The target is a glyoxalase family protein from Rhodococcus opacus, or possibly one domain of it. Its binding site consists mostly of beta strands and neighboring loops, with many hydrophobic side chains and glycines.

Target sequence: MRVKGGNIVAVVFDRTVVLAWNKQHSAQFFSRIFGLAPPRQVGAAVEVTLAGGVSLEFVEPPGEFTPAFYGFSVGTDDFDAIVARVREELVPFWADSQHCTPQQVASSGAGRVLYLDDPAGHLLAVVSRLPPRR

The starting design, a 78-residue minibinder, meets the site with strands and a helix: MSEKKYLEISDFIVDLNENGKREIRVTLNIYLDEDGRIVAFKATYEDEPEDKKLSDEEIKKIKSEVDDFVIEIILELN

Predicted starting complex, target first:
């Protein structure tokens, strides 16, 4: 892999767009999995607000799109709740980004990660970093 | 009270074959809290809808490269 450094632009930011084939379905999936407030209509978009105040705005673009890869850092309790929910609801998830190790969480001394797909085919990583030891 | 979030945008190149004949630009949006910790990321790949759509294998390679780069940062350095 070659990495070409980009310009860092530090701006205050409170929303990002998520492409969807069905914006209601995708937004409800995120809200359900992450245990968030129900989606709400905002203009032509359906919006879900993450913990911490960043909003996801789900939109239906014309034509095809390539699925993206999203990651979310959550606290330990939120991670446990997400794991319990995906197991209870039989949502497919993996310990890796390549679908090699189904229905497992990747764990290390640094933290935990799980991967799943949203309804639009976006890859989602949920990450929980362990707090430093005293 | 509402906490501010910050966005950093970076690009990097993924070589999709060993000869370097196909390179894909990946745009990485990194969302940071007021302490500079990464709270989320979004990685998007250059769309090539015409004659050169990304194959499933190429998408897997891009996902693997992004995974190695960003998840390691969140777990080890954040």
């Amino acid at each position: 892999m070659r990495v070409k450094g980009g310009n860092i632009v530090a701006v205050v930011f409170d929303r990002t767009v998520v492409l969807a084939w069905n914006k209601q379905h995708s937004a409800q999936f995120f809200s359900r999995i992450f245990g968030l407030a129900p989606p709400r209509q905002v203009g032509a978009a359906v919006e879900v607000t993450l913990a911490g105040g960043v909003s996801l705005e789900f939109v239906e673009p014309p034509g095809e799109f390539t699925p993206a890869f999203y990651g979310f850092s959550v606290g330990t309790d939120d991670f446990d709740a997400i794991v319990a929910r995906v197991r209870e609801e039989l949502v497919p998830f993996w310990a890796d980004s390549q679908h090699c190790t189904p229905q497992q969480v990747a764990s290390s001394g640094a933290g935990r990660v799980l991967y799943l797909d949203d309804p639009a085919g976006h890859l989602l990583a949920v990450v929980s970093r362990l707090p430093p030891r005293r | 009270m509402s906490e501010k979030k910050y966005l950093e945008i970076s690009d990097f190149i993924v070589d999709l074959n060993e000869n370097g004949k196909r390179e894909i630009r990946v745009t990485l949006n990194i969302y940071l809290d007021e302490d500079g910790r990464i709270v989320a990321f979004k990685a998007t790949y250059e769309d090539e809808p015409e004659d050169k759509k990304l194959s499933d294998e190429e998408i897997k390679k891009i996902k693997s490269e992004v995974d190695d780069f960003v998840i390691e940062i969140i777990l080890e350095l954040n």

All structures and changes in binding described here are calculated, not measured. Each round makes swaps in the current lead, initially the starting design, and is compared with it. Residues belong to the binder unless marked as the target's.

## Round 1

F12 lies against target M1 and V3, I59 grazes target T66, and helix residue L75 rests on target A110, G111 and V127. What does F12->Y/I59->V/L75->T do?

Prediction: Computed binding goes down. Y12 keeps the old contacts, but V59 and T75 make no lasting ones. The binder repositions, and K5 loses its backbone pairing with target F13. Shortening the helix side chains may loosen the fit, though no swap is isolated.

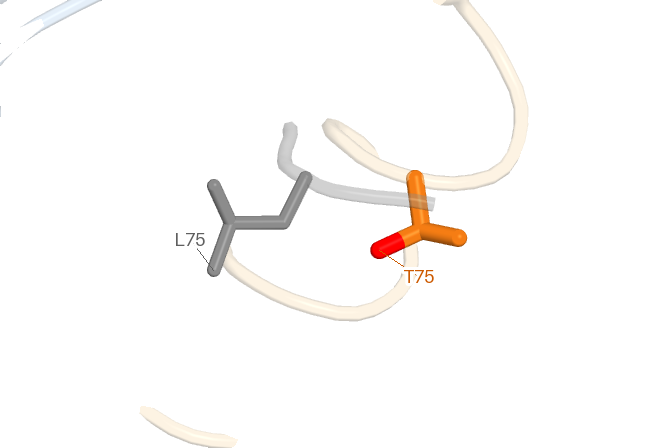
L75->T, with the old binder overlaid on the new pose and no target residue near enough to draw; close-ups show old side chains gray, new ones orange and target residues blue. In every panel, a dashed line is a polar contact in that particular model; the text goes by what most predictions agree on, which may be fewer bonds.

## Round 2

K5, on the first strand, pairs with the backbone of target F13, hydrogen-bonds to target G52 and touches target V54. How does K5->R compare?

Prediction: Predicted binding is essentially unchanged. Arginine keeps the positive charge and the bond to target G52 but gives up the other contacts, which suggests they are dispensable.

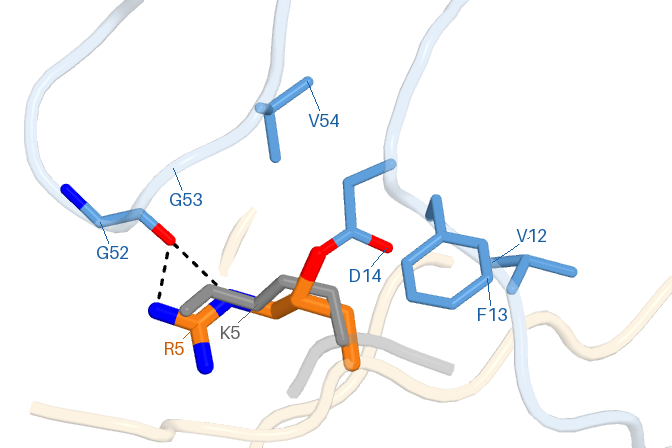
K5->R near target F13, G52 and V54.

## Round 3

N29, on the second strand, has no persistent target contact. D67, in the helix, touches target F69 and hydrogen-bonds to target S97 and Y115. What follows from N29->E/D67->S?

Prediction: Predicted affinity increases, and this design becomes the current lead. E29 just reaches target T16. S67 lets go of target S97 but still touches target F69 and bonds to target Y115. A neutral hydroxyl may be easier to bury beside aromatic rings than a carboxylate, although either swap could be responsible.

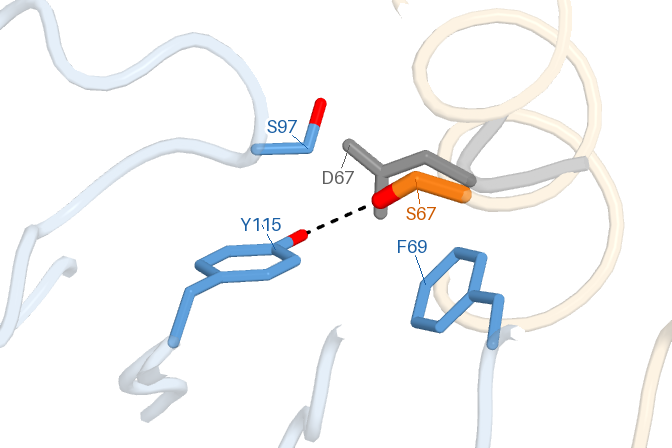
D67->S with target F69, S97 and Y115.

## Round 4

K42, on the third strand, hydrogen-bonds to target T16 and the backbone of target V17, and lies along target Y70. I74, in the helix, meets target V127. How does K42->F/I74->F fare?

Prediction: It is strongly disfavored by the calculation. F42 trades the hydrogen bonds for packing against target T16, Y70 and F72, while F74 adds target S73. The added contacts do not explain the drop; one or both rings may be too bulky.

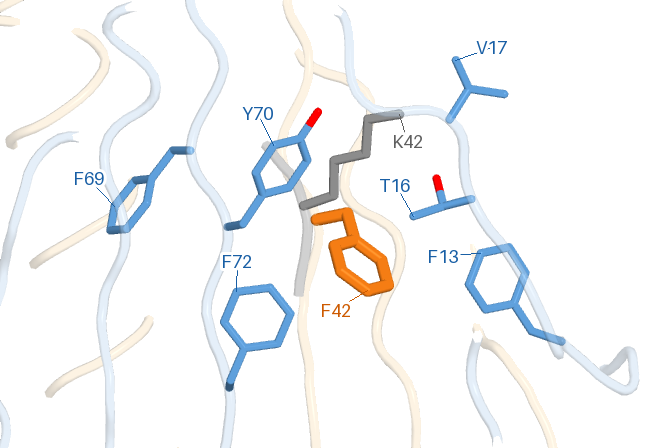
K42->F among target T16, V17, Y70 and F72.

## Round 5

K5 contacts target F13, G52 and V54, while I38 and E76 only brush target S73 and R129, respectively. What is the effect of K5->R/I38->V/E76->R?

Prediction: Computed binding stays about level. R5 keeps its bonds to target F13 and G52, V38 still brushes target S73, and R76 makes no sustained contact. Positions 38 and 76 seem peripheral enough to accept these swaps.

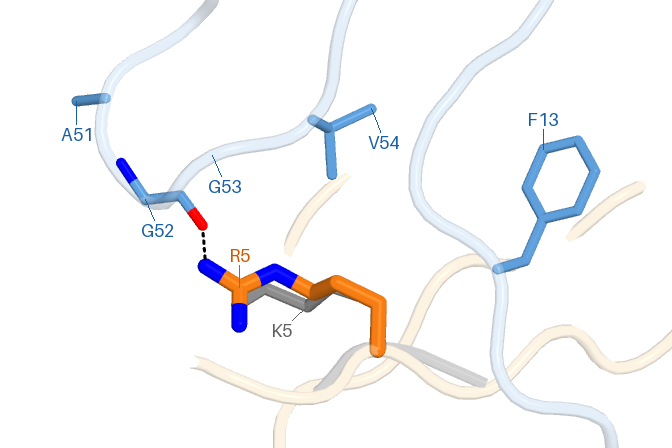
K5->R beside target F13, G52 and V54.

## Round 6

Next to K5 and its contacts with target F13, G52 and V54, Y6 skims target A10, V11 and V12. Loop residue E48 has no regular partner. What about K5->R/Y6->F/E48->P?

Prediction: Predicted affinity holds roughly steady. R5 retains target F13 and V54, F6 remains marginal, and P48 stays off the target. Neither the tyrosine hydroxyl nor the loop's charge appears to contribute much.

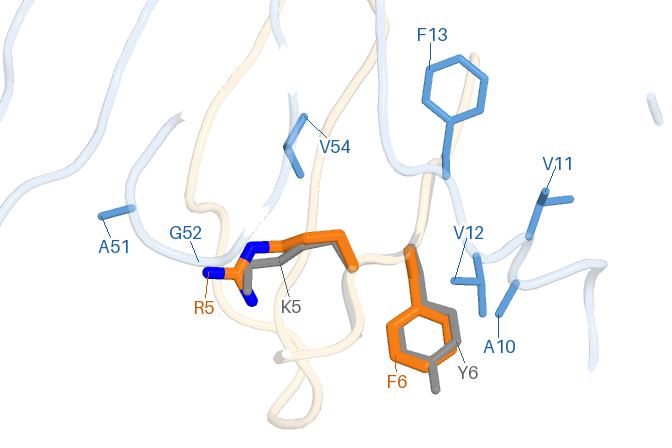
K5->R and Y6->F near target V11, V12, F13 and V54.

## Round 7

K42 bonds to target T16 and V17, and helix residue I71 sits against target V113 and V127. Where does K42->H/I71->V leave the design?

Prediction: It is a poorer predicted binder. H42 bonds to target Y70 instead, V71 keeps the same neighbors with less bulk, and S67 loses its bond to target Y115. A ring may fit poorly at 42, or valine may underfill its hydrophobic patch.

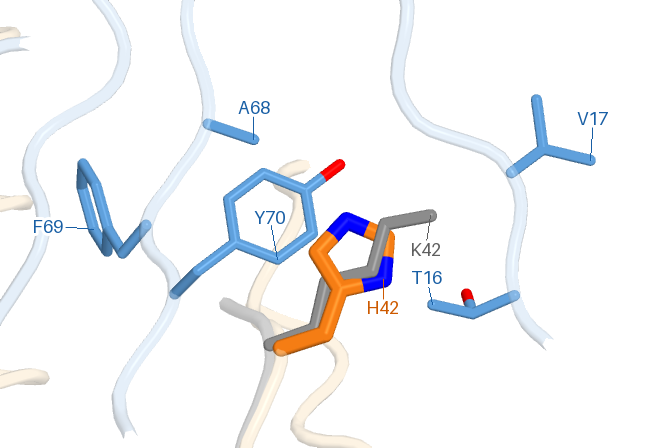
K42->H with target T16, V17 and Y70.

## Round 8

V70 lies in the helix and makes no consistent contact with the target. What happens with V70->F?

Prediction: Predicted binding is improved, and the swap is carried forward. F70 reaches target F69, G71, F72, A125 and V127. Glycine and alanine leave room on a sheet's surface, and the ring probably fills a hydrophobic hollow that valine cannot reach. The gain belongs to this swap alone, and comes despite S67 losing its bond to target Y115.

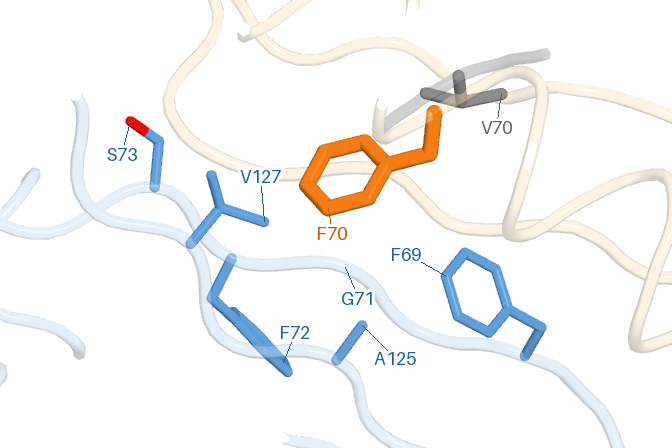
V70->F among target F69, G71, F72, A125 and V127.

## Round 9

E8 lightly touches target I8, V39 pairs with the backbone of target S73, and K42 engages target T16, V17 and Y70. How does E8->W/V39->P/K42->A turn out?

Prediction: The calculation finds little difference. Proline, lacking an amide hydrogen, loses the pairing, and A42 keeps only target Y70. W8 spreads over target V3, G6, N7 and I8. Its packing may offset the losses, or the lost bonds may be worth little.

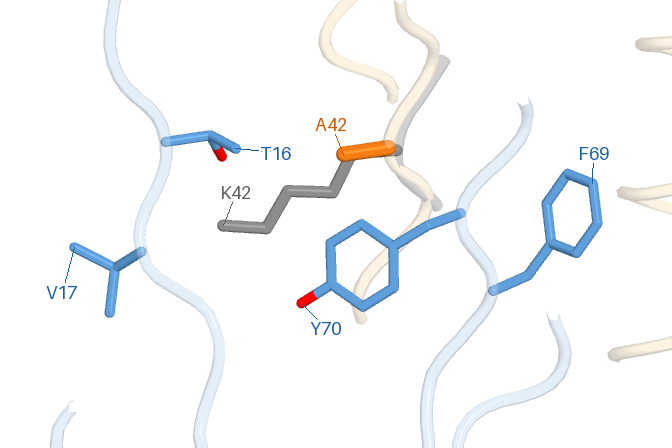
K42->A near target T16, V17 and Y70.

## Round 10

A43 pairs with target F69, D47 grazes target T66, and F70 covers the patch around target G71 and A125. What comes of A43->Q/D47->Q/F70->R?

Prediction: Predicted affinity decreases sharply. Q43 preserves the pairing and Q47 loses contact. R70 touches only target F69, and the binder settles differently. Given round 8, replacing the ring with a charge at this hydrophobic patch is the likeliest cause.

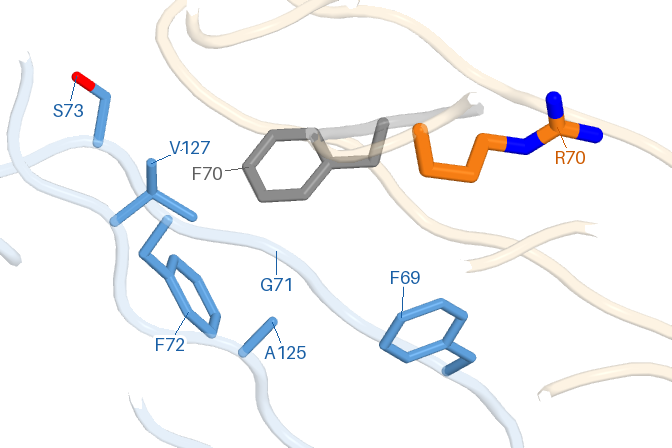
F70->R facing target F69, G71, F72, A125 and V127.

## Round 11

K4, in the N-terminal loop, has no stable partner in the current lead. V39 and A43 pair with the backbones of target S73 and F69, respectively, and A43 also leans on the latter. What does K4->V/V39->I/A43->G bring?

Prediction: This is a better predicted binder and becomes the current lead. I39 and G43 maintain the pairings. V4 forms a backbone hydrogen bond with target G52 and nestles against target V54, while K5 releases target F13 and G52. Valine suits extended backbones and nonpolar neighbors, so it may anchor this end, but the swaps share the credit.

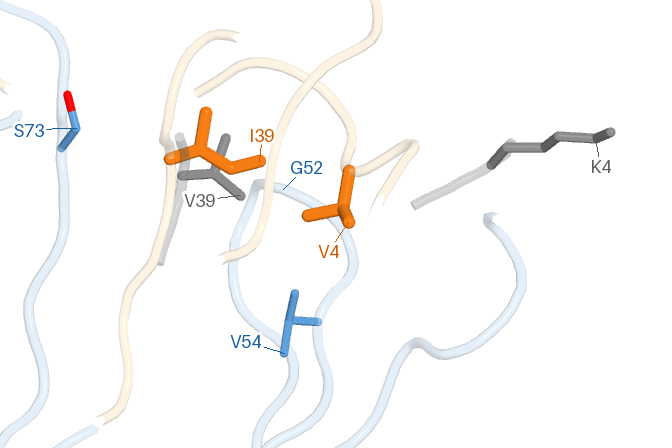
V39->I and K4->V with target G52, V54 and S73.

## Round 12

E46 and K53 have glancing contacts with target T66 and E64, respectively. L75 lies against target A110, V127 and R129. How does E46->S/K53->P/L75->E compare?

Prediction: Predicted binding is about the same. S46 stays marginal and P53 loses contact. E75 moves toward target G109 and A110, bonding to the former's backbone. This edge of the site may be exposed enough to accommodate a charge.

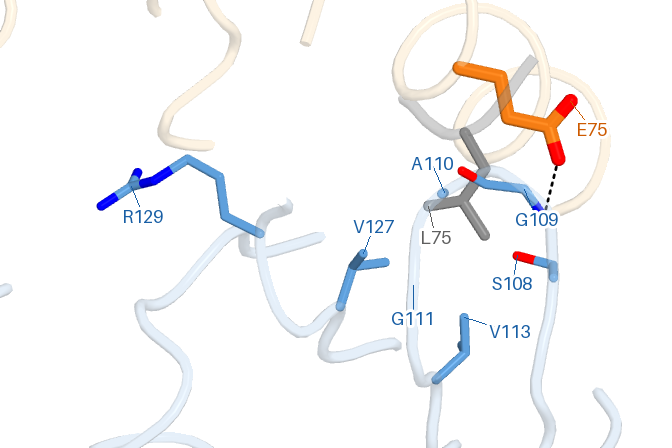
L75->E near target G109, A110, V127 and R129.

## Round 13

E46 again starts close to target T66, and L75 against target A110, V127 and R129. What does E46->S/L75->E do with K53 left in place?

Prediction: Computed binding hardly moves. E75 meets target G109 and A110 without the hydrogen bond. Apparently neither that bond nor the proline matters much, and leucine is replaceable here.

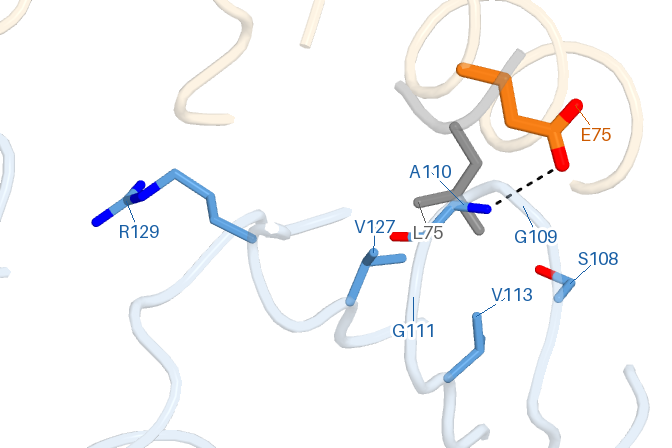
L75->E beside target G109, A110, G111 and V127.

## Round 14

E3 skims target G52, G43 pairs with target F69, and loop residue Y45 both touches and hydrogen-bonds to target T66 and P67. What results from E3->N/G43->A/Y45->W?

Prediction: The calculation has no clear preference. N3 remains peripheral, A43 restores packing against target F69, and W45 covers target T66, P67 and A68 without the hydrogen bonds. The tolerated return to alanine suggests that glycine is not the main source of round 11's gain.

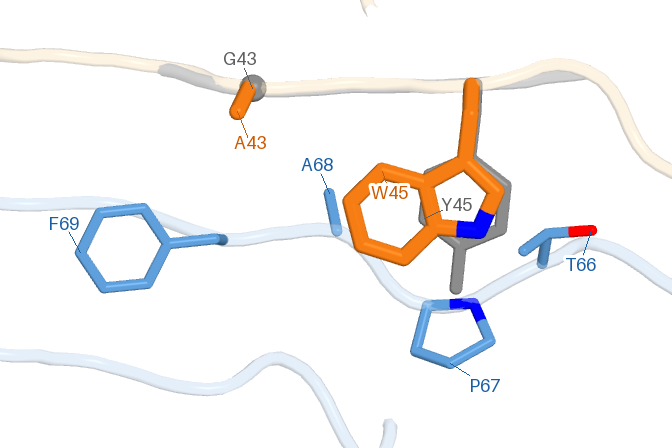
Y45->W and G43->A along target T66, P67, A68 and F69.

## Round 15

I38 brushes target S73 and I74 meets target V127. K63, in the helix, lies between target P67 and L123 and bonds to the backbone of target G121. How does I38->H/K63->Y/I74->R fare?

Prediction: Computed binding goes down steeply, and the complex cannot be modelled reliably. With no trustworthy contacts, any reason is tentative: tyrosine cannot mimic lysine's flexible reach, and arginine brings charge to a hydrophobic contact.

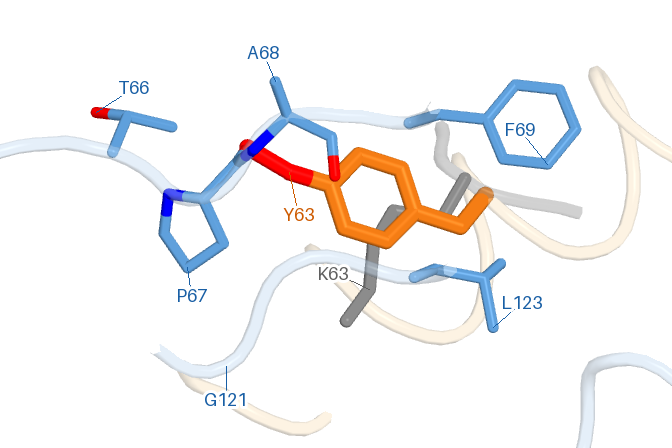
K63->Y near target P67, F69, G121 and L123.

## Round 16

K42 bonds to target T16 and V17, and K63 to target G121. What is the outcome of K42->D/K63->V?

Prediction: Predicted binding is greatly reduced, with no dependable placement of the binder. Aspartate would offer negative charge where lysine donates to backbone, and valine is short and cannot donate a side-chain hydrogen bond. K63 is also replaced in round 15, which points toward it without isolating it.

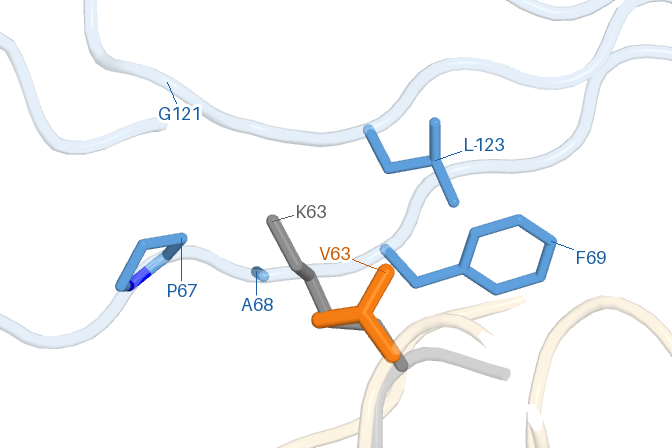
K63->V near target P67, G121 and L123.

## Round 17

D11 pairs with the backbone of target K4, E29 now hydrogen-bonds to target T16, and I38 is just within reach of target S73. What follows from D11->S/E29->R/I38->F?

Prediction: The design is a much poorer predicted binder. R29 gains a salt bridge to target D14 and F38 rests on target S73, but S11 no longer pairs with target K4, nor V4 with target G52. Disrupted backbone pairing may outweigh the new contacts.

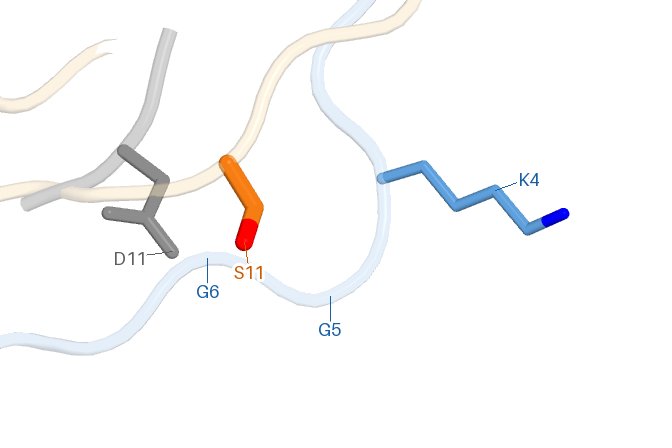
D11->S opposite target K4, G5 and G6.

## Round 18

K5 now only grazes target V11, Y45 holds target T66 and P67, and I74 meets target V127. What does K5->E/Y45->F/I74->V do?

Prediction: Predicted affinity is little changed. E5 stays marginal, F45 keeps only its packing against target T66, and V74 still reaches target V127. The charge at 5 and the hydroxyl at 45 seem optional, and a smaller aliphatic residue appears sufficient at 74.

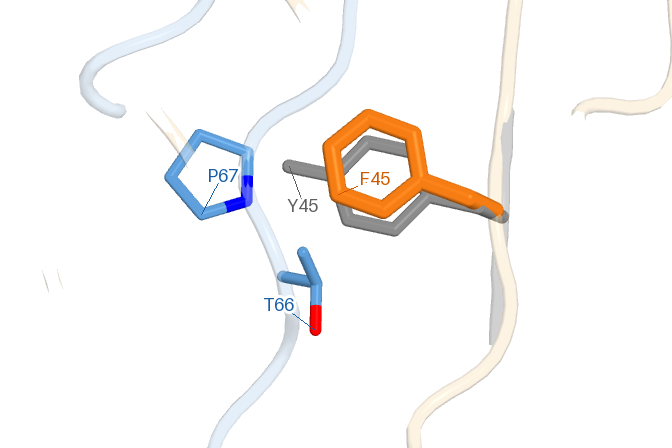
Y45->F beside target T66 and P67.

## What the predictions favor

The best design comes from round 11 and carries K4->V/N29->E/V39->I/A43->G/D67->S/V70->F. Its predicted binding is far better than the starting design's, and its interface is modelled with confidence.

Final sequence: MSEVKYLEISDFIVDLNENGKREIRVTLEIYLDEDGRIIAFKGTYEDEPEDKKLSDEEIKKIKSEVSDFFIEIILELN

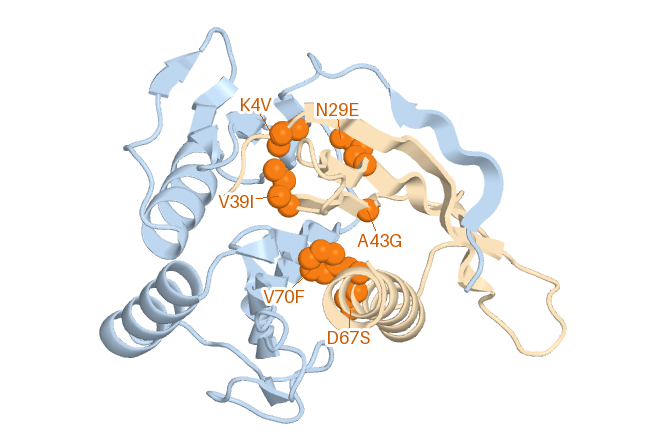
The final complex, with the target pale blue, the binder pale orange and side chains that differ from the start as orange spheres.

The predictions favor a binder that pairs its strands with the target's backbone and lays a hydrophobic helix face across the target's sheet. Positions 7, 9, 11 and 13 pair with the target's N-terminal stretch, 39, 41 and 43 with target S73, G71 and F69, and valine at 4 adds an anchor at target G52 and V54.

The clearest preference is for phenylalanine at 70, over target G71 and A125. Around it, the calculation supports isoleucine at 71, a modest aliphatic residue at 74, and serine at 67 together with glutamate at 29. Lysine is the safest choice at 63, and also at 42, although alanine is tolerated there in one combination. Positions 5, 45 and 75 allow some variety.

The swaps to avoid, all judged in combination, are arginine at 70, arginine or phenylalanine at 74, rings or aspartate at 42, replacement of K63, and changes that unsettle the backbone pairing at 4 and 11.